Editing a minibinder against a Rhizophagus TLDc domain

The target was a TLDc domain-containing protein from Rhizophagus, possibly just one domain of it. The site comprised several strands and neighbouring loops.

Target sequence: MPQSFNLILRGSRDGFDAGTFHLKCDNQGATIIVAKIKGVDKIVRGYNPLDWEGRQLKSTQDSFIFSFESYDVYEGNIGRVIEPGNAIVCDPSWGPLFGNYNNDSNDLTMNAYGKWTSATNAYPSINISRKFEVEDYEVYQVVNQVDN

Starting minibinder, 91 residues: MSEQFAYAVLFKAAKFAHEMLRARGIPVDDIDIERNDEERTLTATLEVPDEDGETVELVVARLRYDDDGELILEYSVTVDDDDVREVYRLR

Here is the predicted structure of the unmutated complex.
């Protein structure tokens, strides 16, 4: 049961490069990524219940990607991973990377320089542009209640 | 409804208030969650500065059970005299 969502990275504060992403987010456990898409009134989110550390494919049934209008608390395309074996990719040369797929068809990712792409492969469609820039992005550590 | 989904809804509601405050130049970062077992509520708060620069807590969203055992999200945001108050029945 979450006890808090602690801000560990804000792109406009800390930087938009992959190196900064891993410096702040590796070994922090479960995280929520929130990005405001430039030029449209949409927010994209990604939930990684695992850790970003390493160079490896990680499997989970509990990762999600979302898109929604910034004004609508309940509107949105909620996309639980449908191919758990391709859920999360950890790679120090990339930012967050949801959906392991060939030929630059990852479901949601930021490259080394802060440029974002989306596709529909390991997750249901979230109906956003295949290439986009963000006004800003943030990463929150999900802090769970300690059982005592 | 899973506990994970309930917390995602609470986070989304609190983040909306968070974004409205930041758009007004008010510095906010963490989203704190307070559980009250007697009231059967989860409350999201933000730490915001008051007029004197001292940090105060602002309640921005609350999940509670109604009399029928249904989970309800209550959420409100006030920005420049505009109030948004929404109540959602989560099932």
């Amino acid at each position: 049961m979450p006890q808090s969502f602690n801000l560990i990275l804000r792109g406009s504060r800390d930087g938009f490069d992959a190196g900064t992403f891993h410096l702040k987010c590796d070994n922090q456990g479960a995280t929520i990524i929130v990005a405001k898409i430039k030029g449209v009134d949409k927010i994209v989110r990604g939930y990684n219940p695992l850790d970003w550390e390493g160079r490896q494919l990680k499997s989970t049934q509990d990762s999600f990607i979302f898109s929604f209008e910034s004004y609508d608390v309940y509107e949105g395309n909620i996309g639980r991973v449908i191919e758990p074996g391709n859920a999360i990719v950890c790679d120090p040369s990339w930012g967050p990377l949801f959906g392991n797929y060939n030929n630059d068809s990852n479901d949601l990712t930021m490259n080394a320089y802060g440029k974002w792409t989306s596709a529909t492969n390991a997750y249901p469609s979230i109906n956003i542009s295949r290439k986009f820039e963000v006004e800003d992005y943030e990463v929150y550590q999900v802090v769970n209640q300690v059982d005592n | 409804m899973s506990e994970q989904f309930a917390y995602a809804v609470l986070f989304k509601a609190a983040k909306f208030a968070h974004e409205m405050l930041r758009a007004r130049g008010i510095p906010v970062d963490d989203i704190d969650i307070e559980r009250n077992d007697e009231e059967r509520t989860l409350t999201a708060t933000l730490e915001v500065p008051d007029e004197d620069g001292e940090t105060v807590e602002l309640v921005v969203a609350r999940l509670r059970y109604d009399d029928d055992g249904e989970l309800i999200l209550e959420y409100s945001v006030t920005v420049d005299d505009d109030d948004v108050r929404e109540v959602y029945r989560l099932r």

All structures and binding outcomes here were computed, not measured. Each step edited the working design, the best binder so far. The starting design had no reliable placement on the target.

1. The F5H, D29L variant probably bound less strongly than the start and was dropped. The edits put a smaller, polar ring in helix 1 and removed a loop charge. Neither design had a dependable pose, so contacts could not explain the loss.

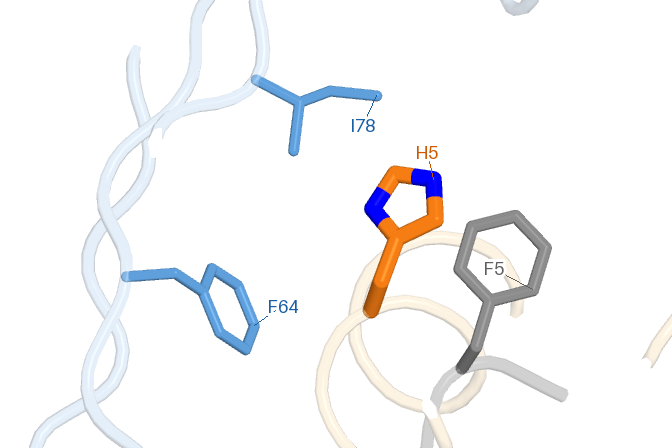
F5H beside target F64 and I78, with the old side chain gray, the new one orange and target residues blue. The close-ups each come from a single predicted structure, whose polar contacts are dashed; a bond that most other predictions lack is treated as absent in the text.

2. Per the model, binding after A8P and V28A moved downward, and the start was retained. Proline may have disrupted helix 1, while alanine trimmed a loop side chain, but the binder's placement remained uncertain.

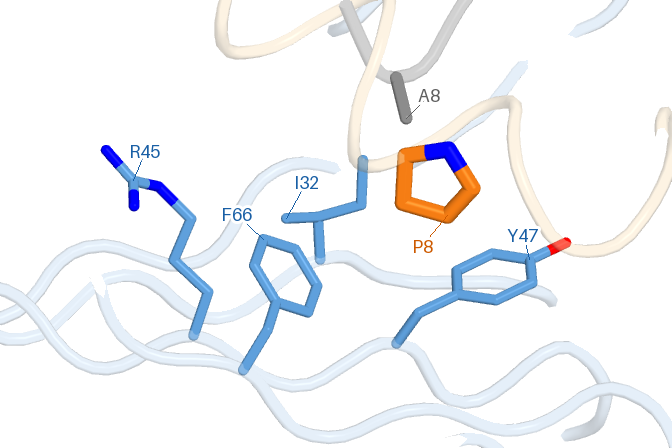
A8P with target I32, R45, Y47 and F66.

3. For A8S, the predicted consequence was worse binding, so it was discarded. Serine is more polar than alanine and less suited to helices, though there was no trustworthy interface against which to check either explanation.

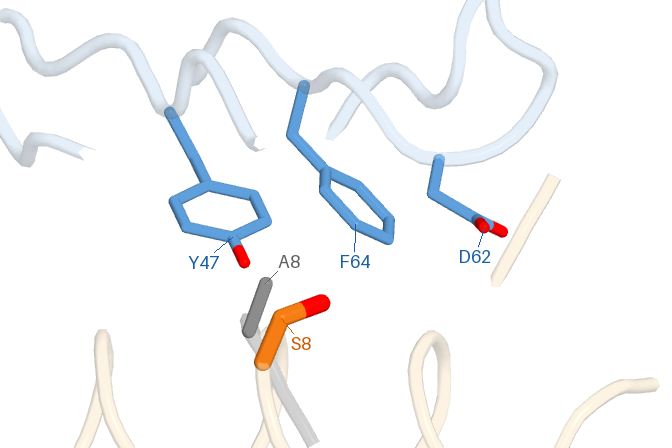
A8S with target Y47, D62 and F64, the old binder laid onto the new pose.

4. The edit was F11E, and the modelled hold on the target was looser. Swapping an aromatic ring in helix 1 for an acid may have removed useful nonpolar surface. The pose stayed unresolved, and the start remained the working design.

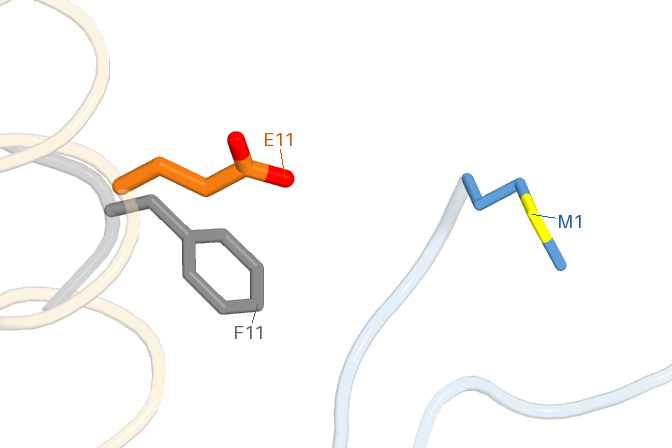
F11E with target M1, the old binder overlaid on the new pose.

5. With A8M and I33V, the complex was expected to be more stable, and both were carried forward. A credible pose emerged: binder M8 lay against target Y47 and F66, and binder V33, in strand 1, against target F5. Flexible, nonpolar methionine suits an aromatic patch, but neither edit was tested alone.

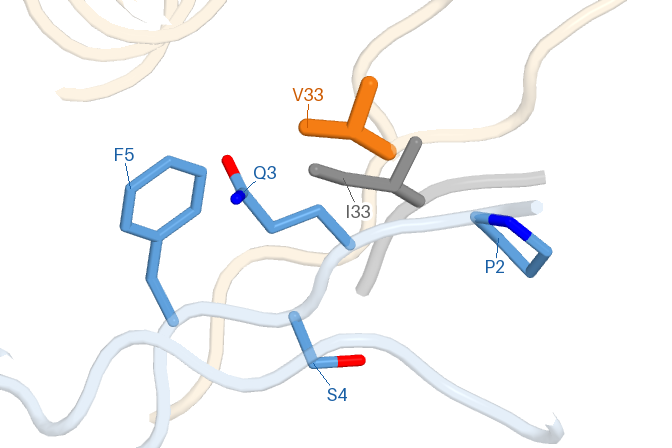
I33V beside target P2, Q3, S4 and F5.

6. The computed verdict on F5Y with R35F was roughly neutral, and neither was kept. Either ring at binder position 5 rested on target I78. In strand 1, binder R35 had grazed target M1, and phenylalanine only grazed target M1 and P2. Elsewhere, binder F11 gained packing with target R45 while binder K15 lost it with target V34, perhaps an even trade.

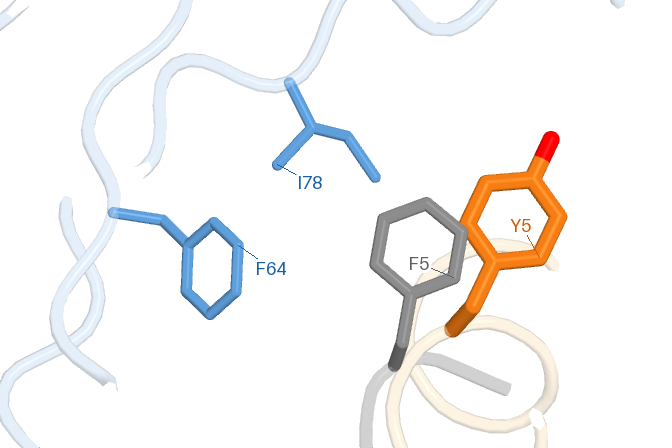
F5Y with target F64 and I78.

7. The A13L variant probably bound far less strongly and was rejected. The alanine, in helix 1, had just brushed target V73; with leucine, the binder could no longer be placed reliably. There may have been too little room for a larger side chain.

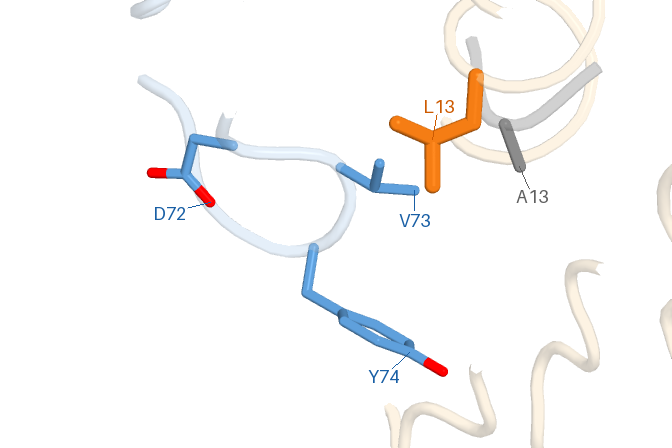
A13L with target D72, V73 and Y74, the variant laid onto the earlier design's pose.

8. Modelled binding after K12R and K15T fell steeply, and both were dropped. In helix 1, binder K12 had touched target F68 and V73 and hydrogen-bonded to the backbone of target V73 and E75. Binder K15 had lain against target V34, R45 and Y140, with a salt bridge to target E138 and a hydrogen bond to target Y140. No clear pose survived. Short, neutral threonine could hardly replace that network, though arginine's bulk may also have mattered.

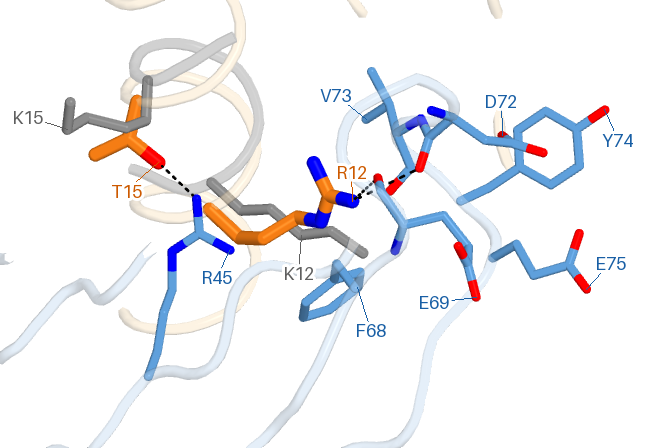
K12R and K15T with target residues including R45, F68, V73 and E75.

9. For K12G, the prediction was improved binding, and it entered the working design. Glycine gave up the lysine's packing and hydrogen bonds, leaving a marginal contact with target R45. However, binder S2 gained a hydrogen bond to target R80, and binder M8 and R35 settled against target F5 and M1, respectively. Removing a long side chain may have let the helix seat better.

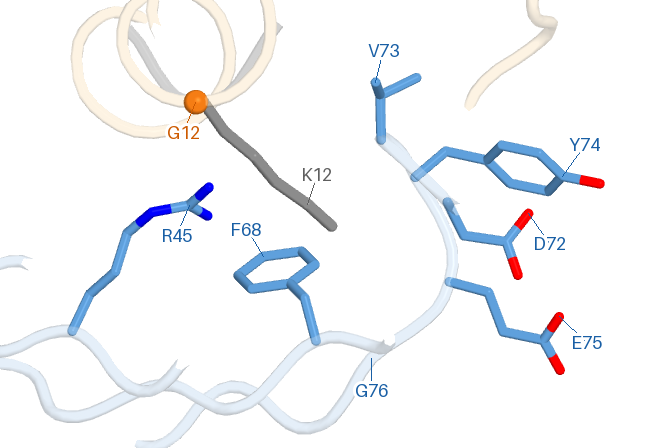
K12G with target residues including R45, F68, V73 and E75.

10. The edits were F16D and R22H, and the predicted hold was far looser, so neither stayed. Binder F16 had covered target V73. Binder R22, further along helix 1, had formed a salt bridge with target E138 while touching the like-charged target R10. The pose became uncertain, plausibly through losing nonpolar packing, the salt bridge or both.

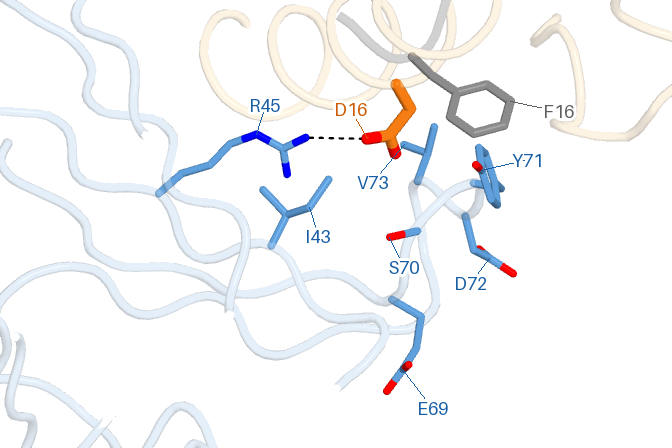
F16D with target residues including Y71, D72 and V73.

11. With F5H and E34D, the complex was predicted to be far more stable, and both were adopted. Histidine kept the phenylalanine's contact with target I78 but not target F64. In strand 1, binder E34 had lacked a steady partner, and aspartate only skimmed target P2. Binder M8, F16 and L90 gained packing with target F64, D72 and Y74, respectively, while binder M8, R22 and R35 lost it with target F5, R10 and M1. These exchanges did not clearly explain so large a gain. F5H had also appeared in the losing pair of step 1, so its partner edit or background apparently mattered.

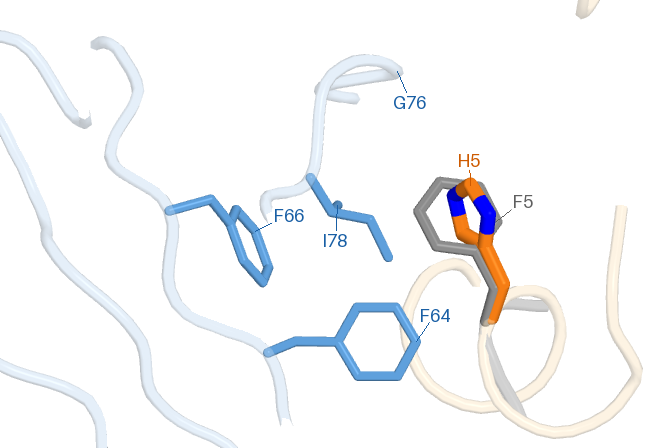
F5H with target F64, F66, G76 and I78.

12. Per the model, binding after E19K moved upward, and the edit was kept. The helix 1 glutamate had sat near target E138, another acid; lysine instead hydrogen-bonded to the backbone of target S70. Both the relief of repulsion and the new bond probably helped.

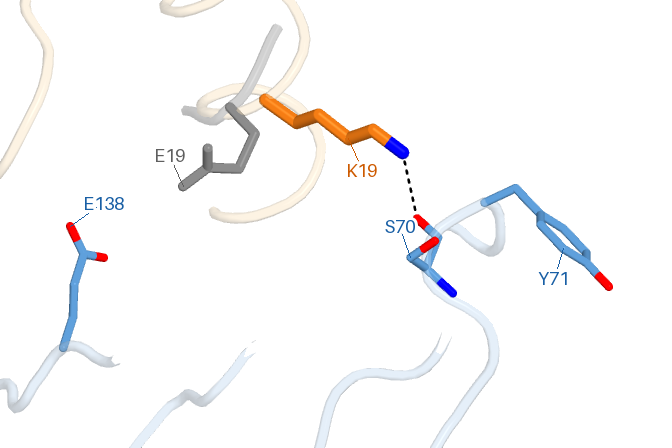
E19K with target S70, Y71 and E138.

13. For F16E with V33I, the computed consequence was much worse binding, and both were discarded. Binder F16 had spanned target Y71, D72 and V73, of which glutamate retained only V73. Binder position 33 kept its backbone bond to target Q3 and packing with target F5, although binder Y7 lost target P2. An acid replacing a ring near target D72 seemed the likelier cause, but was not isolated.

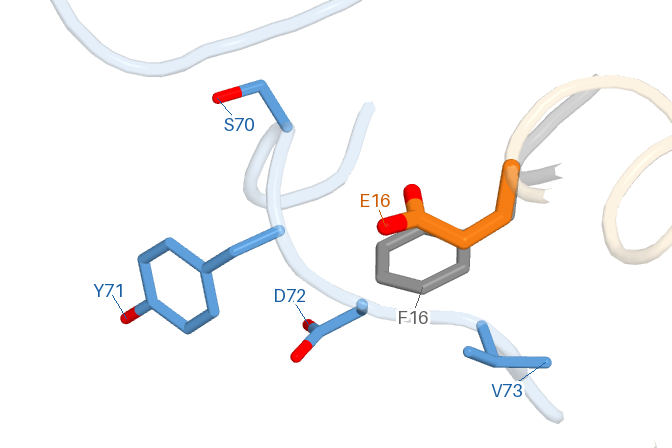
F16E with target S70, Y71, D72 and V73.

14. The edits were K19T and D32E, and the modelled grip was much looser, leaving the working design unchanged. Binder K19 and strand 1 residue D32 had hydrogen-bonded to target S70 and S4, respectively; neither replacement found a lasting partner. The binder shifted, its Q4 losing a hydrogen bond to target Q3 and its M8 leaving target F66. Side-chain reach may have mattered at both positions.

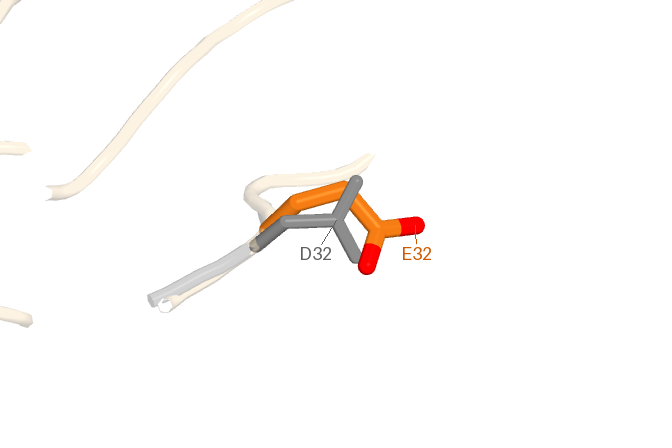
D32E, the old binder laid onto the new pose, with no target residue near enough to draw.

15. With Y7M and R22Q, the complex was expected to be far less stable, and the pair was rejected. Binder Y7, in helix 1, had hydrogen-bonded to the backbone of target M1 and touched target P2 and Q3. Methionine, lacking the hydroxyl, simply leaned on target P2 and F5. Glutamine reduced the salt bridge with target E138 to a glancing contact, and binder Q4 and V9 lost contacts too. Either missing polar anchor could have contributed.

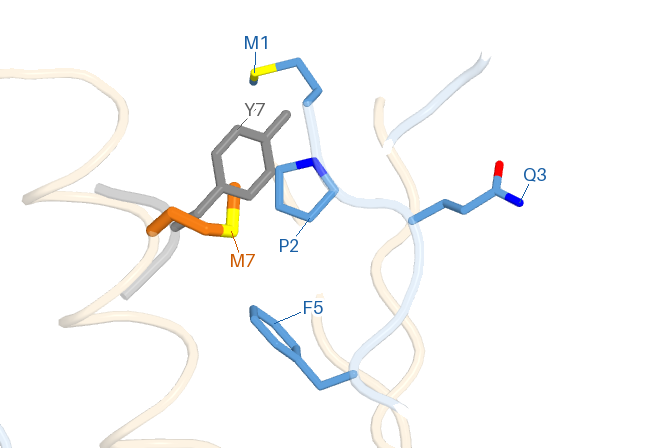
Y7M with target M1, P2, Q3 and F5.

16. The predicted verdict on F11L with K19W was strongly detrimental, and neither was retained. Binder F11 had nestled among target F5, I32, V34 and Y140, and binder K19 had bonded to target S70. The variant had no convincing pose. Leucine may have underfilled the nonpolar patch, or tryptophan may have crowded its neighbours.

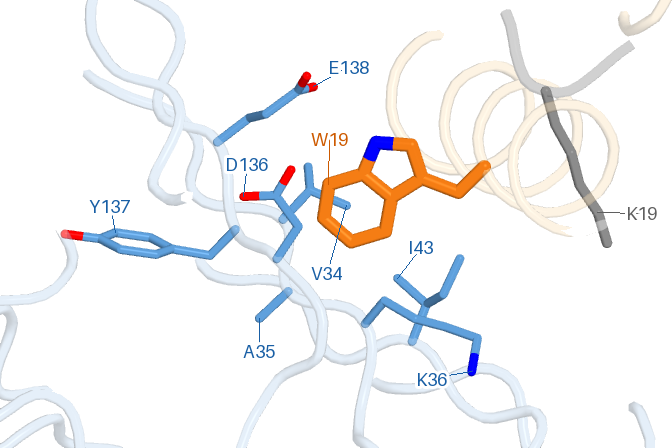
K19W with target residues including V34, K36, I43 and E138.

17. The D30G, Y75E variant probably bound much less strongly and was set aside. Binder loop residue D30 had touched target N6 and hydrogen-bonded to the backbone of target L7, whereas glycine merely brushed target F5. In strand 4, binder Y75 had rested on target V73, but glutamate made no consistent contact. Either loss could have accounted for the decline.

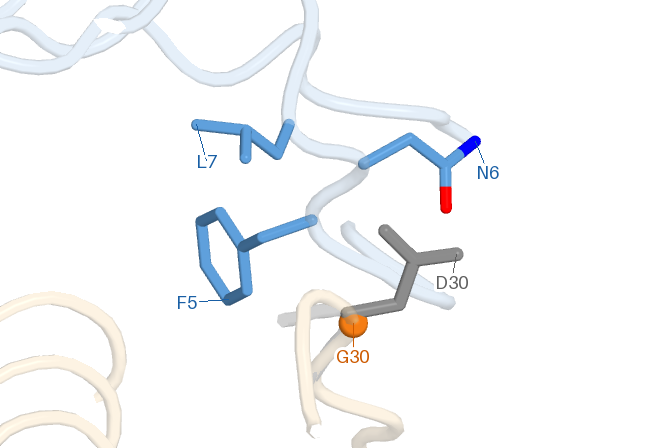
D30G with target F5, N6 and L7.

18. Modelled binding after H5F and L90R dropped sharply, and both were declined. Binder H5 had met target I78, and binder L90, in strand 5, had met target Y74; afterwards the placement was unreliable. A preference for histidine would fit step 11, but a long, charged replacement for leucine could equally have been responsible.

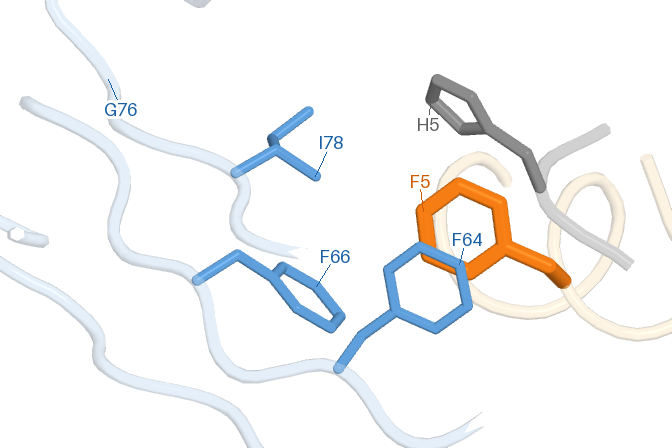
H5F with target F64, F66, G76 and I78.

The best design was that of step 12, carrying F5H, A8M, K12G, E19K, I33V and E34D. It had a confidently modelled interface and was predicted to bind far better than the start.

Final sequence: MSEQHAYMVLFGAAKFAHKMLRARGIPVDDIDVDRNDEERTLTATLEVPDEDGETVELVVARLRYDDDGELILEYSVTVDDDDVREVYRLR

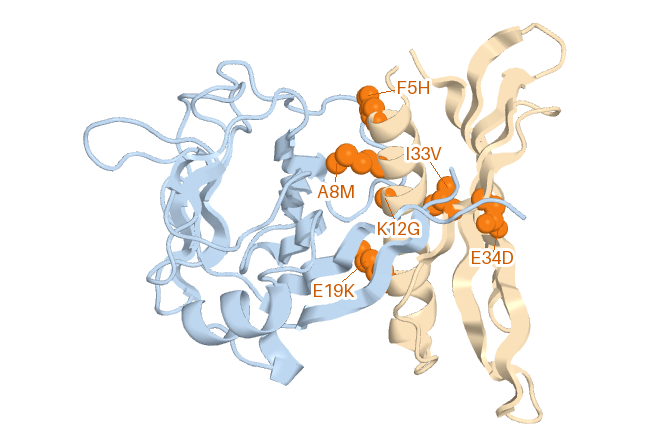
The final complex, with the target pale blue, the binder pale orange and side chains differing from the start as orange spheres.

The predictions favored a binder helix with large nonpolar side chains: M8 against target I32, Y47 and F66; F11 against target F5, I32, V34 and Y140; and F16 against the target's Y71–V73 loop. They favored positive charge toward target E138, met by binder K15 and R22, and lysine over glutamate at binder position 19. Single edits also supported small residues at binder positions 12 and 13, whereas support for binder M8 and H5 came from paired edits.

In the favored pose, binder I31 and V33 paired backbones with the target's N-terminal strand, with hydrogen bonds from binder Q4, Y7, D30 and D32 alongside. Binder L73, Y75, Y88 and L90 supplied nonpolar cover for target V73 and Y74. The predictions argued against bulk at binder position 13 and, with the caution due to mostly paired edits, against acids in place of interface aromatics or changes to the reach and charge of the polar anchors.